# Fitting a minibinder to Borreliella afzelii ribonuclease 3

An aspartate sits on a loop of the RNase III domain of Borreliella afzelii ribonuclease 3, holding a negative charge beside a helical surface rich in isoleucine and leucine. That surface and loop form the site for an 82-residue minibinder. All structures and binding outcomes here are computational predictions, not experimental measurements.

The target: LSEFLENLSIDFNNFDLLNTALSHSSYSNELDQKSDNNERLEFLGDSVLNLIITDHLYKTYPNKSEGELSKARSYIVSEDSLSSIAREIDLGSYILLGRGEESNDGRNKKGILADAIEAFVGAIYLDSG

The starting binder: DEEEERRRRRLRRREMIQNILILFSRPALKQFKEKADELIEMTDDEEEKEEIREAKDEGTEAMEEDIENLEKILEILKRLLQ

This is the structural model for those sequences.
Amino acid sequence: LSEFLENLSIDFNNFDLLNTALSHSSYSNELDQKSDNNERLEFLGDSVLNLIITDHLYKTYPNKSEGELSKARSYIVSEDSLSSIAREIDLGSYILLGRGEESNDGRNKKGILADAIEAFVGAIYLDSG
Amino acid sequence: DEEEERRRRRLRRREMIQNILILFSRPALKQFKEKADELIEMTDDEEEKEEIREAKDEGTEAMEEDIENLEKILEILKRLLQ
Repeated sequence: LSEFLENLSIDFNNFDLLNTALSHSSYSNELDQKSDNNERLEFLGDSVLNLIITDHLYKTYPNKSEGELSKARSYIVSEDSLSSIAREIDLGSYILLGRGEESNDGRNKKGILADAIEAFVGAIYLDSG
Repeated sequence: DEEEERRRRRLRRREMIQNILILFSRPALKQFKEKADELIEMTDDEEEKEEIREAKDEGTEAMEEDIENLEKILEILKRLLQ
């Protein structure tokens, strides 16, 4: 996991946040009633990601219409894009899954990968303070 | 001191933003190139293919330059936060 963060040049201080971001609900439901899953971090990360991308698009393309910017943002934050990012950085290898989800190849499912990327963004945000 | 603490918080926030932008930038470049290649494959006219290839090359160069700038900014932020 530390090698993963080094490859991304991300300094992480709170590894519990990272572990939570990587914990799919199937995992926490099977093993530990007190274990957090990544759903709340995904919720936060979705907002953080959209804000950062929107701000970047707004500043980079002052001559584009709202509709054009909204379409570009939709492409960037689409499930296909998010899962592609997860595969590129090998995030799926670190996702914690329950036994059933593991048997159904869950770590390669677009939805699980996309949710994990958004949760990862939420964790980065909280860890930065 | 309070002034230095506020300065460090601002720098950490900027670092977080750069980390997220960089995280999405290289996959976005890869996706751009893949979509351009798909469009080239779907096009029959050789003149149109060449126009698409030129647009792909120009877009690739621009995006690579943007990524370099994002990475340079991140490096500066990390040094300031040491």

At the start, the binder's first helix lays M16, I17, I20, L21, L23 and F24 across the target's hydrophobic surface, while binder K78 reaches the loop aspartate, D11, from the second helix. In each round, a script applies changes to the reference, the best design so far. Every change is to the binder.

## Round 1: N19Q, A28L and Q31I

With N19Q, A28L and Q31I, the design is more likely to bind, by the model, and becomes the reference.

On the first helix, Q19 lies against target I10, as the asparagine did. L28 reaches target I76 and I85, where alanine made no lasting contact. I31 rests on target S84, whereas glutamine only grazed target S81. Extending the hydrophobic face probably helps, though the three changes share the credit.

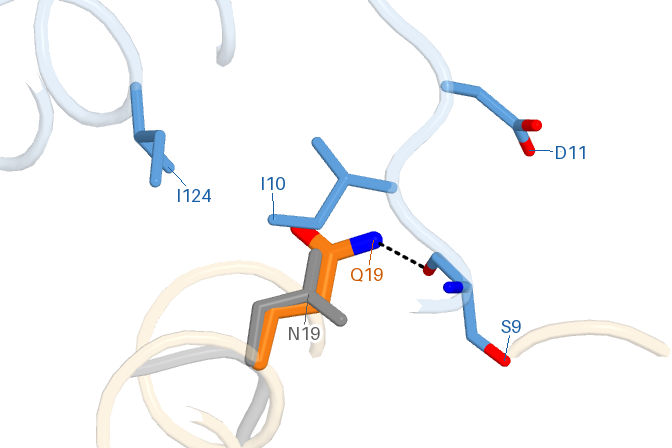
N19Q near target S9, I10, D11 and I124, with the old side chain gray, the new one orange and target residues blue. Here and below, any dashes link polar atoms that lie close in one sampled model; a bond that most other predictions lack is treated as absent in the text.

## Round 2: I20V

I20V has a neutral predicted effect, so the reference keeps isoleucine.

In the middle of the binding face, I20 touches target I52 and I124, while V20 touches I52 and V121. Valine is shorter but still hydrophobic and branched near the backbone, which may explain the even exchange.

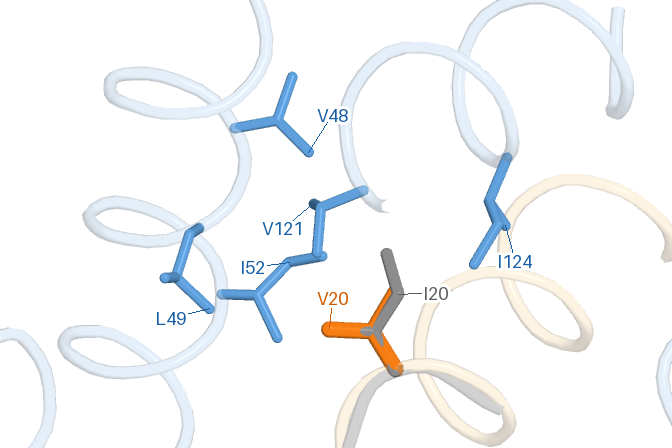
I20V among target V48, L49, I52, V121 and I124.

## Round 3: E15K, A62E and I76E

Together, E15K, A62E and I76E are predicted to improve binding, and all three carry forward.

Binder E15 placed a negative charge near target D11. K15 turns that repulsion into a salt bridge, although binder K78 loses its own bridge to D11. Positions 62 and 76, on the binder's second helix, stay clear of the target before and after. The charge reversal is the likeliest explanation, but it is not tested alone.

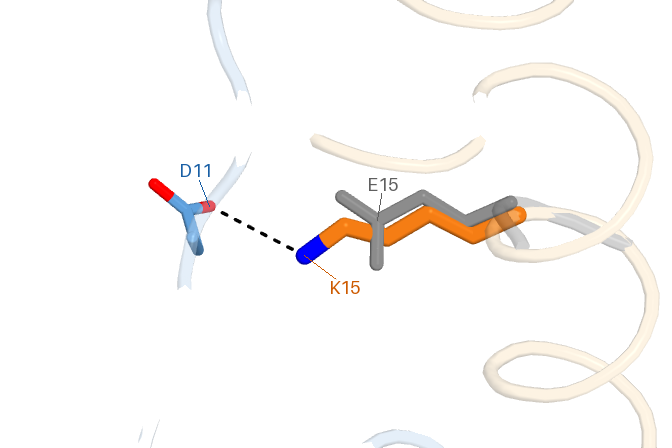
E15K beside target D11.

## Round 4: K78R

K78R is superior by the score and joins the reference.

The lysine was only brushing target S9. Arginine hydrogen-bonds to the S9 backbone and forms a salt bridge with target D11. Its longer reach and broad, charged tip appear well suited to a loop offering backbone oxygens next to an acidic side chain.

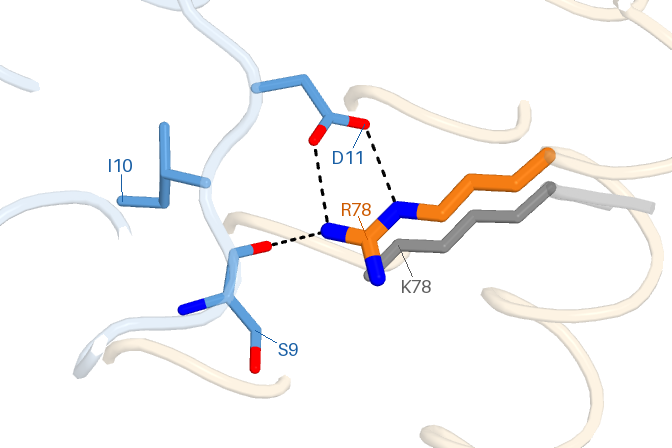
K78R with target S9, I10 and D11.

## Round 5: L23K, L28M and I31L

The predicted effect of L23K, L28M and I31L is strongly negative, and the reference stands.

The model cannot place this binder reliably, so only the old contacts are informative. L23 nestled among target L8, I10, I89 and F120, L28 covered target I85, and I31 met target S84 and E88. The latter two positions remain hydrophobic, making lysine the main suspect: burying a charge in such a nonpolar pocket is usually costly.

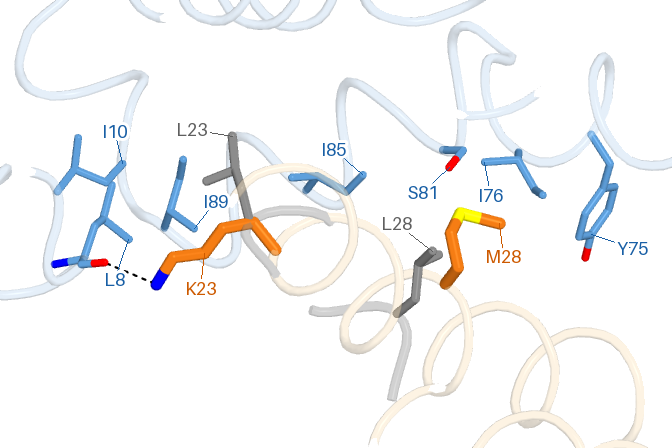
L23K and L28M, with target residues including L8, I10, I76, I85 and I89.

## Round 6: P27I

P27I is predicted to impair binding and is dropped.

Proline lies against target I85 and E88. Isoleucine keeps those contacts and adds target I89, while binder Q19 gains a hydrogen bond to target D11. However, binder L23 loses target F120, F24 loses V121, and L28 loses I85. The larger side chain may prop up the helix, loosening its neighbors' fit.

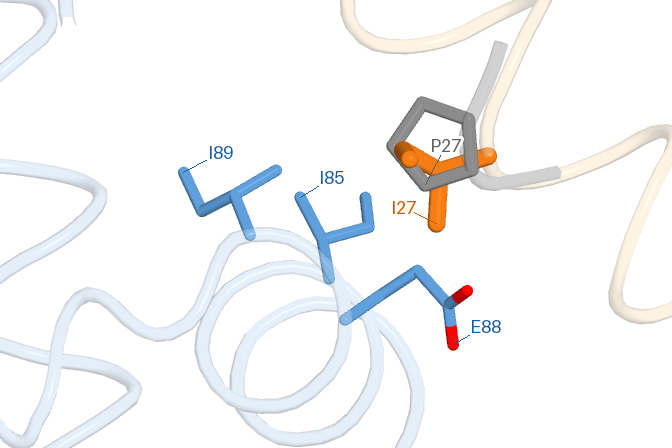
P27I against target I85, E88 and I89.

## Round 7: F24M, P27A, D44G and I52A

Combining F24M, P27A, D44G and I52A leaves the score about level, and none is adopted.

M24 retains target L49 and I85 but gives up the ring's contacts with L82 and V121. A27 keeps target I85 without E88, and binder L23 slips off target L8. Binder positions 44, in a loop, and 52, on the second helix, have no lasting contacts in either form. The thinner interface does not explain the level result, and opposing effects could be canceling.

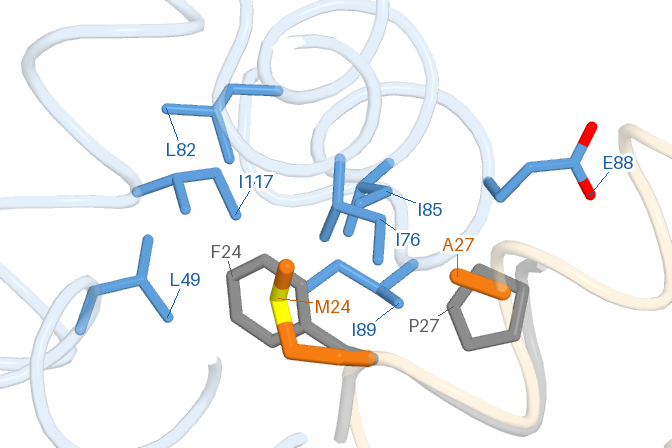
F24M and P27A, with target residues including L49, L82, I85 and E88.

## Round 8: I20L

By the model, I20L makes the design less likely to bind, so isoleucine stays.

Leucine keeps target I52 and I124 and adds V121, so the contacts alone do not account for the decline. Shape may matter: isoleucine and valine branch close to the backbone, while leucine carries its bulk farther out.

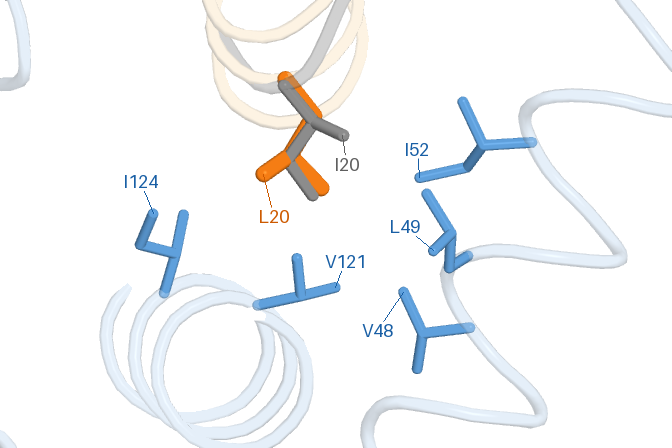
I20L surrounded by target V48, L49, I52, V121 and I124.

## Round 9: R12H, P27I and L74V

The variant with R12H, P27I and L74V is far inferior by the score and is set aside.

No trustworthy arrangement of the complex emerges. Previously, R12 hydrogen-bonded to the backbone of target S128, P27 sat on target I85 and E88, and L74 skimmed target S9. P27I was already unfavorable alone. The shorter histidine might add to the damage by falling short of S128, but its role cannot be separated from that of L74V.

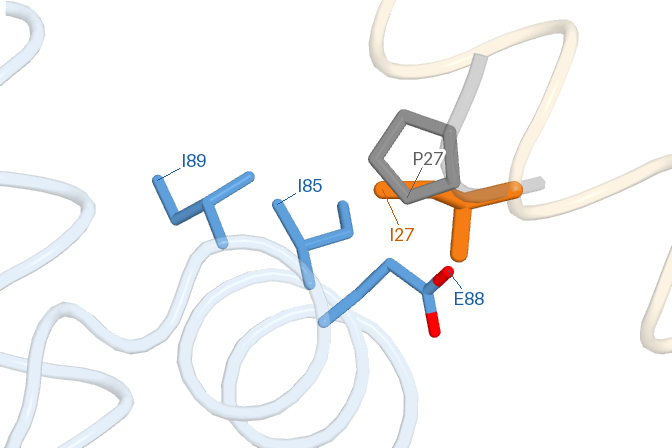
P27I next to target I85, E88 and I89.

## Round 10: I20V, P27A, L29Y and D66N

For I20V, P27A, L29Y and D66N, the predicted effect is positive, and this design becomes the reference.

V20 keeps target I52 and I124, and A27 keeps target I85 and E88. Position 29 remains out of contact, while N66 now lightly touches target H56. Elsewhere, binder F24 trades target V121 for I76, and binder R26 gains a hydrogen bond to target S9.

Compact side chains at 20 and 27 may let the helix settle differently, and alanine restores a backbone hydrogen-bond donor that proline lacks. Still, I20V alone was neutral, and no single change can claim the gain.

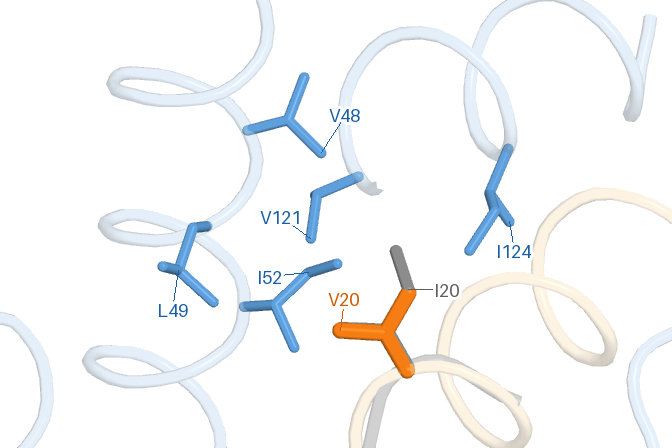
I20V in the patch formed by target V48, L49, I52, V121 and I124.

## Round 11: I17E, Q19M and M42E

I17E, Q19M and M42E are predicted to make little difference to binding, and the reference is unchanged.

E17 still lies against target I52, perhaps using the nonpolar stem of its side chain. M19 touches target I10 and D11 but lacks glutamine's hydrogen bond to the D11 backbone. Position 42 stays off the interface, and binder V20 picks up target V121. Added packing may offset the missing hydrogen bond.

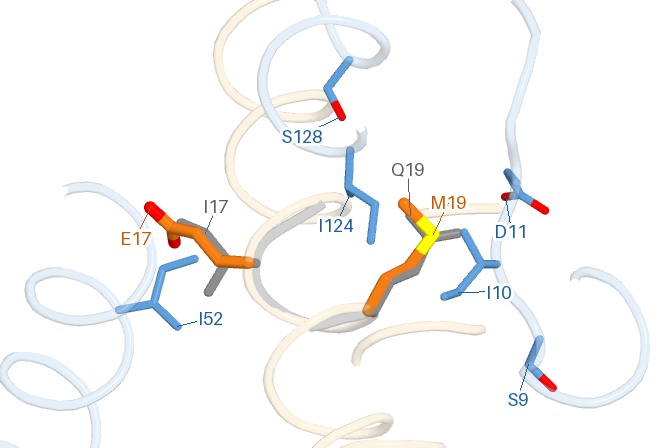
Q19M and I17E, with target residues including I10, D11 and I52.

## Round 12: M16R, Q19L and L23E

M16R, Q19L and L23E leave the design much less likely to bind, by the model, and are discarded.

The binder's position becomes too uncertain to read new contacts. M16 had spanned target I52, I124, Y125 and S128, and L23 had contacted target L8, I89 and F120. Both now carry charges into largely hydrophobic surroundings, a plausible cause. Leucine also cannot supply Q19's side-chain hydrogen bond, though the methionine variant managed without it.

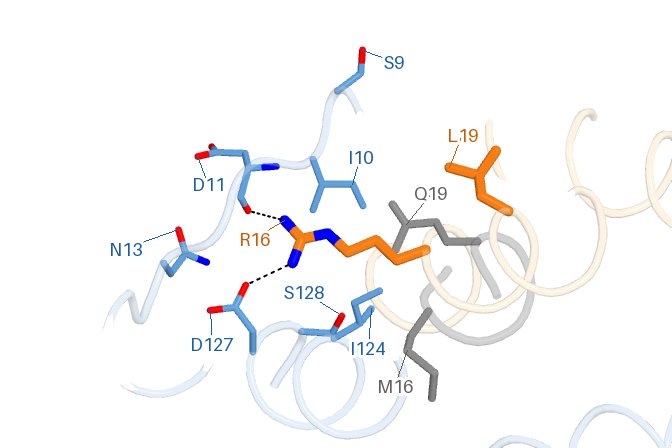
M16R and Q19L, with target residues including I10, D11, I124 and S128.

## Round 13: L77V

The score is essentially unmoved by L77V, and leucine is retained.

Neither residue at this second-helix position makes lasting contact with the target. Binder R26 loses its hydrogen bond to target S9, which suggests that this bond is dispensable.

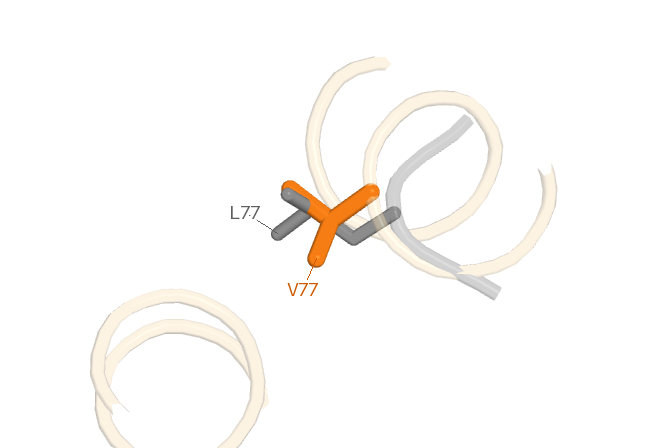
L77V, with no target residue near enough to be drawn.

## Round 14: F32Y, E41R and L70W

F32Y, E41R and L70W are predicted to impair binding severely, so the reference holds.

Positions 32 and 41 remain away from the target. On the second helix, L70 only grazed target H56, whereas tryptophan presses against it. Binder K15 also stops packing against target D11. The large ring may crowd the interface, but this round alone cannot assign the blame.

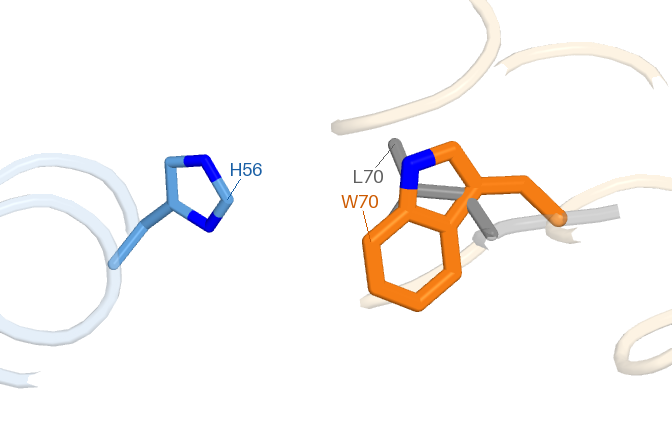
L70W beside target H56.

## Round 15: R13H, Q19R and E34I

R13H, Q19R and E34I have a large negative predicted effect and are not kept.

Position 13 is out of contact either way. R19 hardly reaches target I10 and loses glutamine's bond to the D11 backbone. I34 removes a negative charge near target E88 but makes no contact itself. Binder K15 loses its packing against target D11, R26 its bond to S9, and I31 its contact with I85.

Arginine might seem a natural partner for D11, but binder K15 and R78 already serve that residue. Another bulky positive group could crowd them, although Q19R is not isolated here.

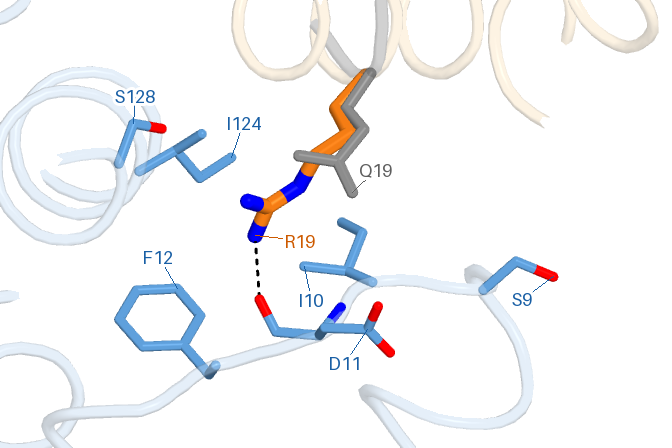
Q19R near target S9, I10, D11 and F12.

## Round 16: L70W

On its own, L70W is far inferior by the score, and the reference keeps leucine.

Tryptophan again turns a glancing touch on target H56 into close packing, and binder R26 loses its bond to target S9. That bond vanished harmlessly in round 13, so poor accommodation of the ring is the more likely cause. L70W could by itself account for the decline in round 14.

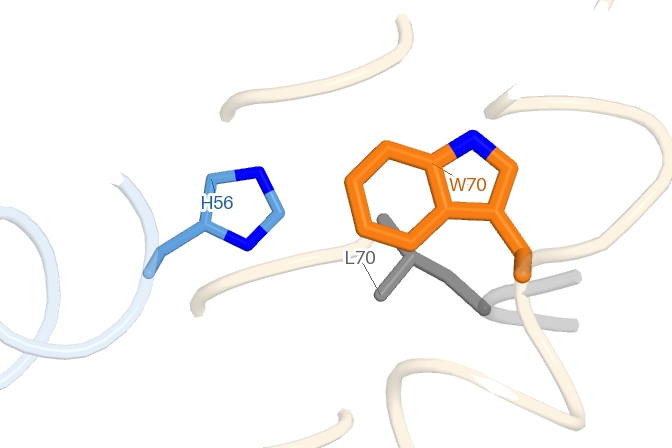
L70W against target H56.

## The resulting design

The best design overall comes from round 10 and carries E15K, N19Q, I20V, P27A, A28L, L29Y, Q31I, A62E, D66N, I76E and K78R. It is far more likely to bind than the start, by the model, and its interface is predicted with confidence.

The final binder: DEEEERRRRRLRRRKMIQQVLILFSRALYKIFKEKADELIEMTDDEEEKEEIREAKDEGTEEMEENIENLEKILEELRRLLQ

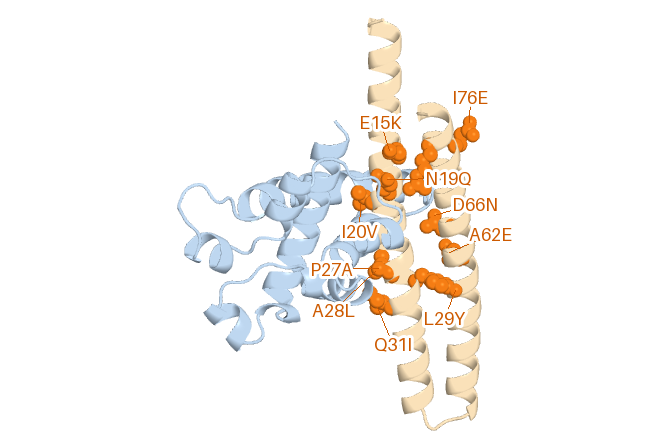
The final complex, with the target pale blue, the binder pale orange and side chains that differ from the start as orange spheres.

## What this target wants

The predictions favor a hydrophobic stripe along the binder's first helix. M16 and V20 cover target I52 and I124, L21 meets I52 and H56, and L23 fits against L8, I89 and F120. F24 spans target L49, I76, L82 and I85, with L28 and I31 extending the stripe over I85. Within it, the model prefers valine or isoleucine at 20 and a compact residue at 27.

At the edges, the favored designs pair binder K15 and R78 with target D11, and use R12, Q19 and R78 to hydrogen-bond to the target's backbone. Arginine at 78 is the one gain traced to a single change.

The predictions argue against leucine at binder position 20, isoleucine at 27 and tryptophan at 70, each of which adds contact yet fares worse. Charges at 16 or 23 and arginine at 19 also look best avoided, though that evidence comes only from combined changes.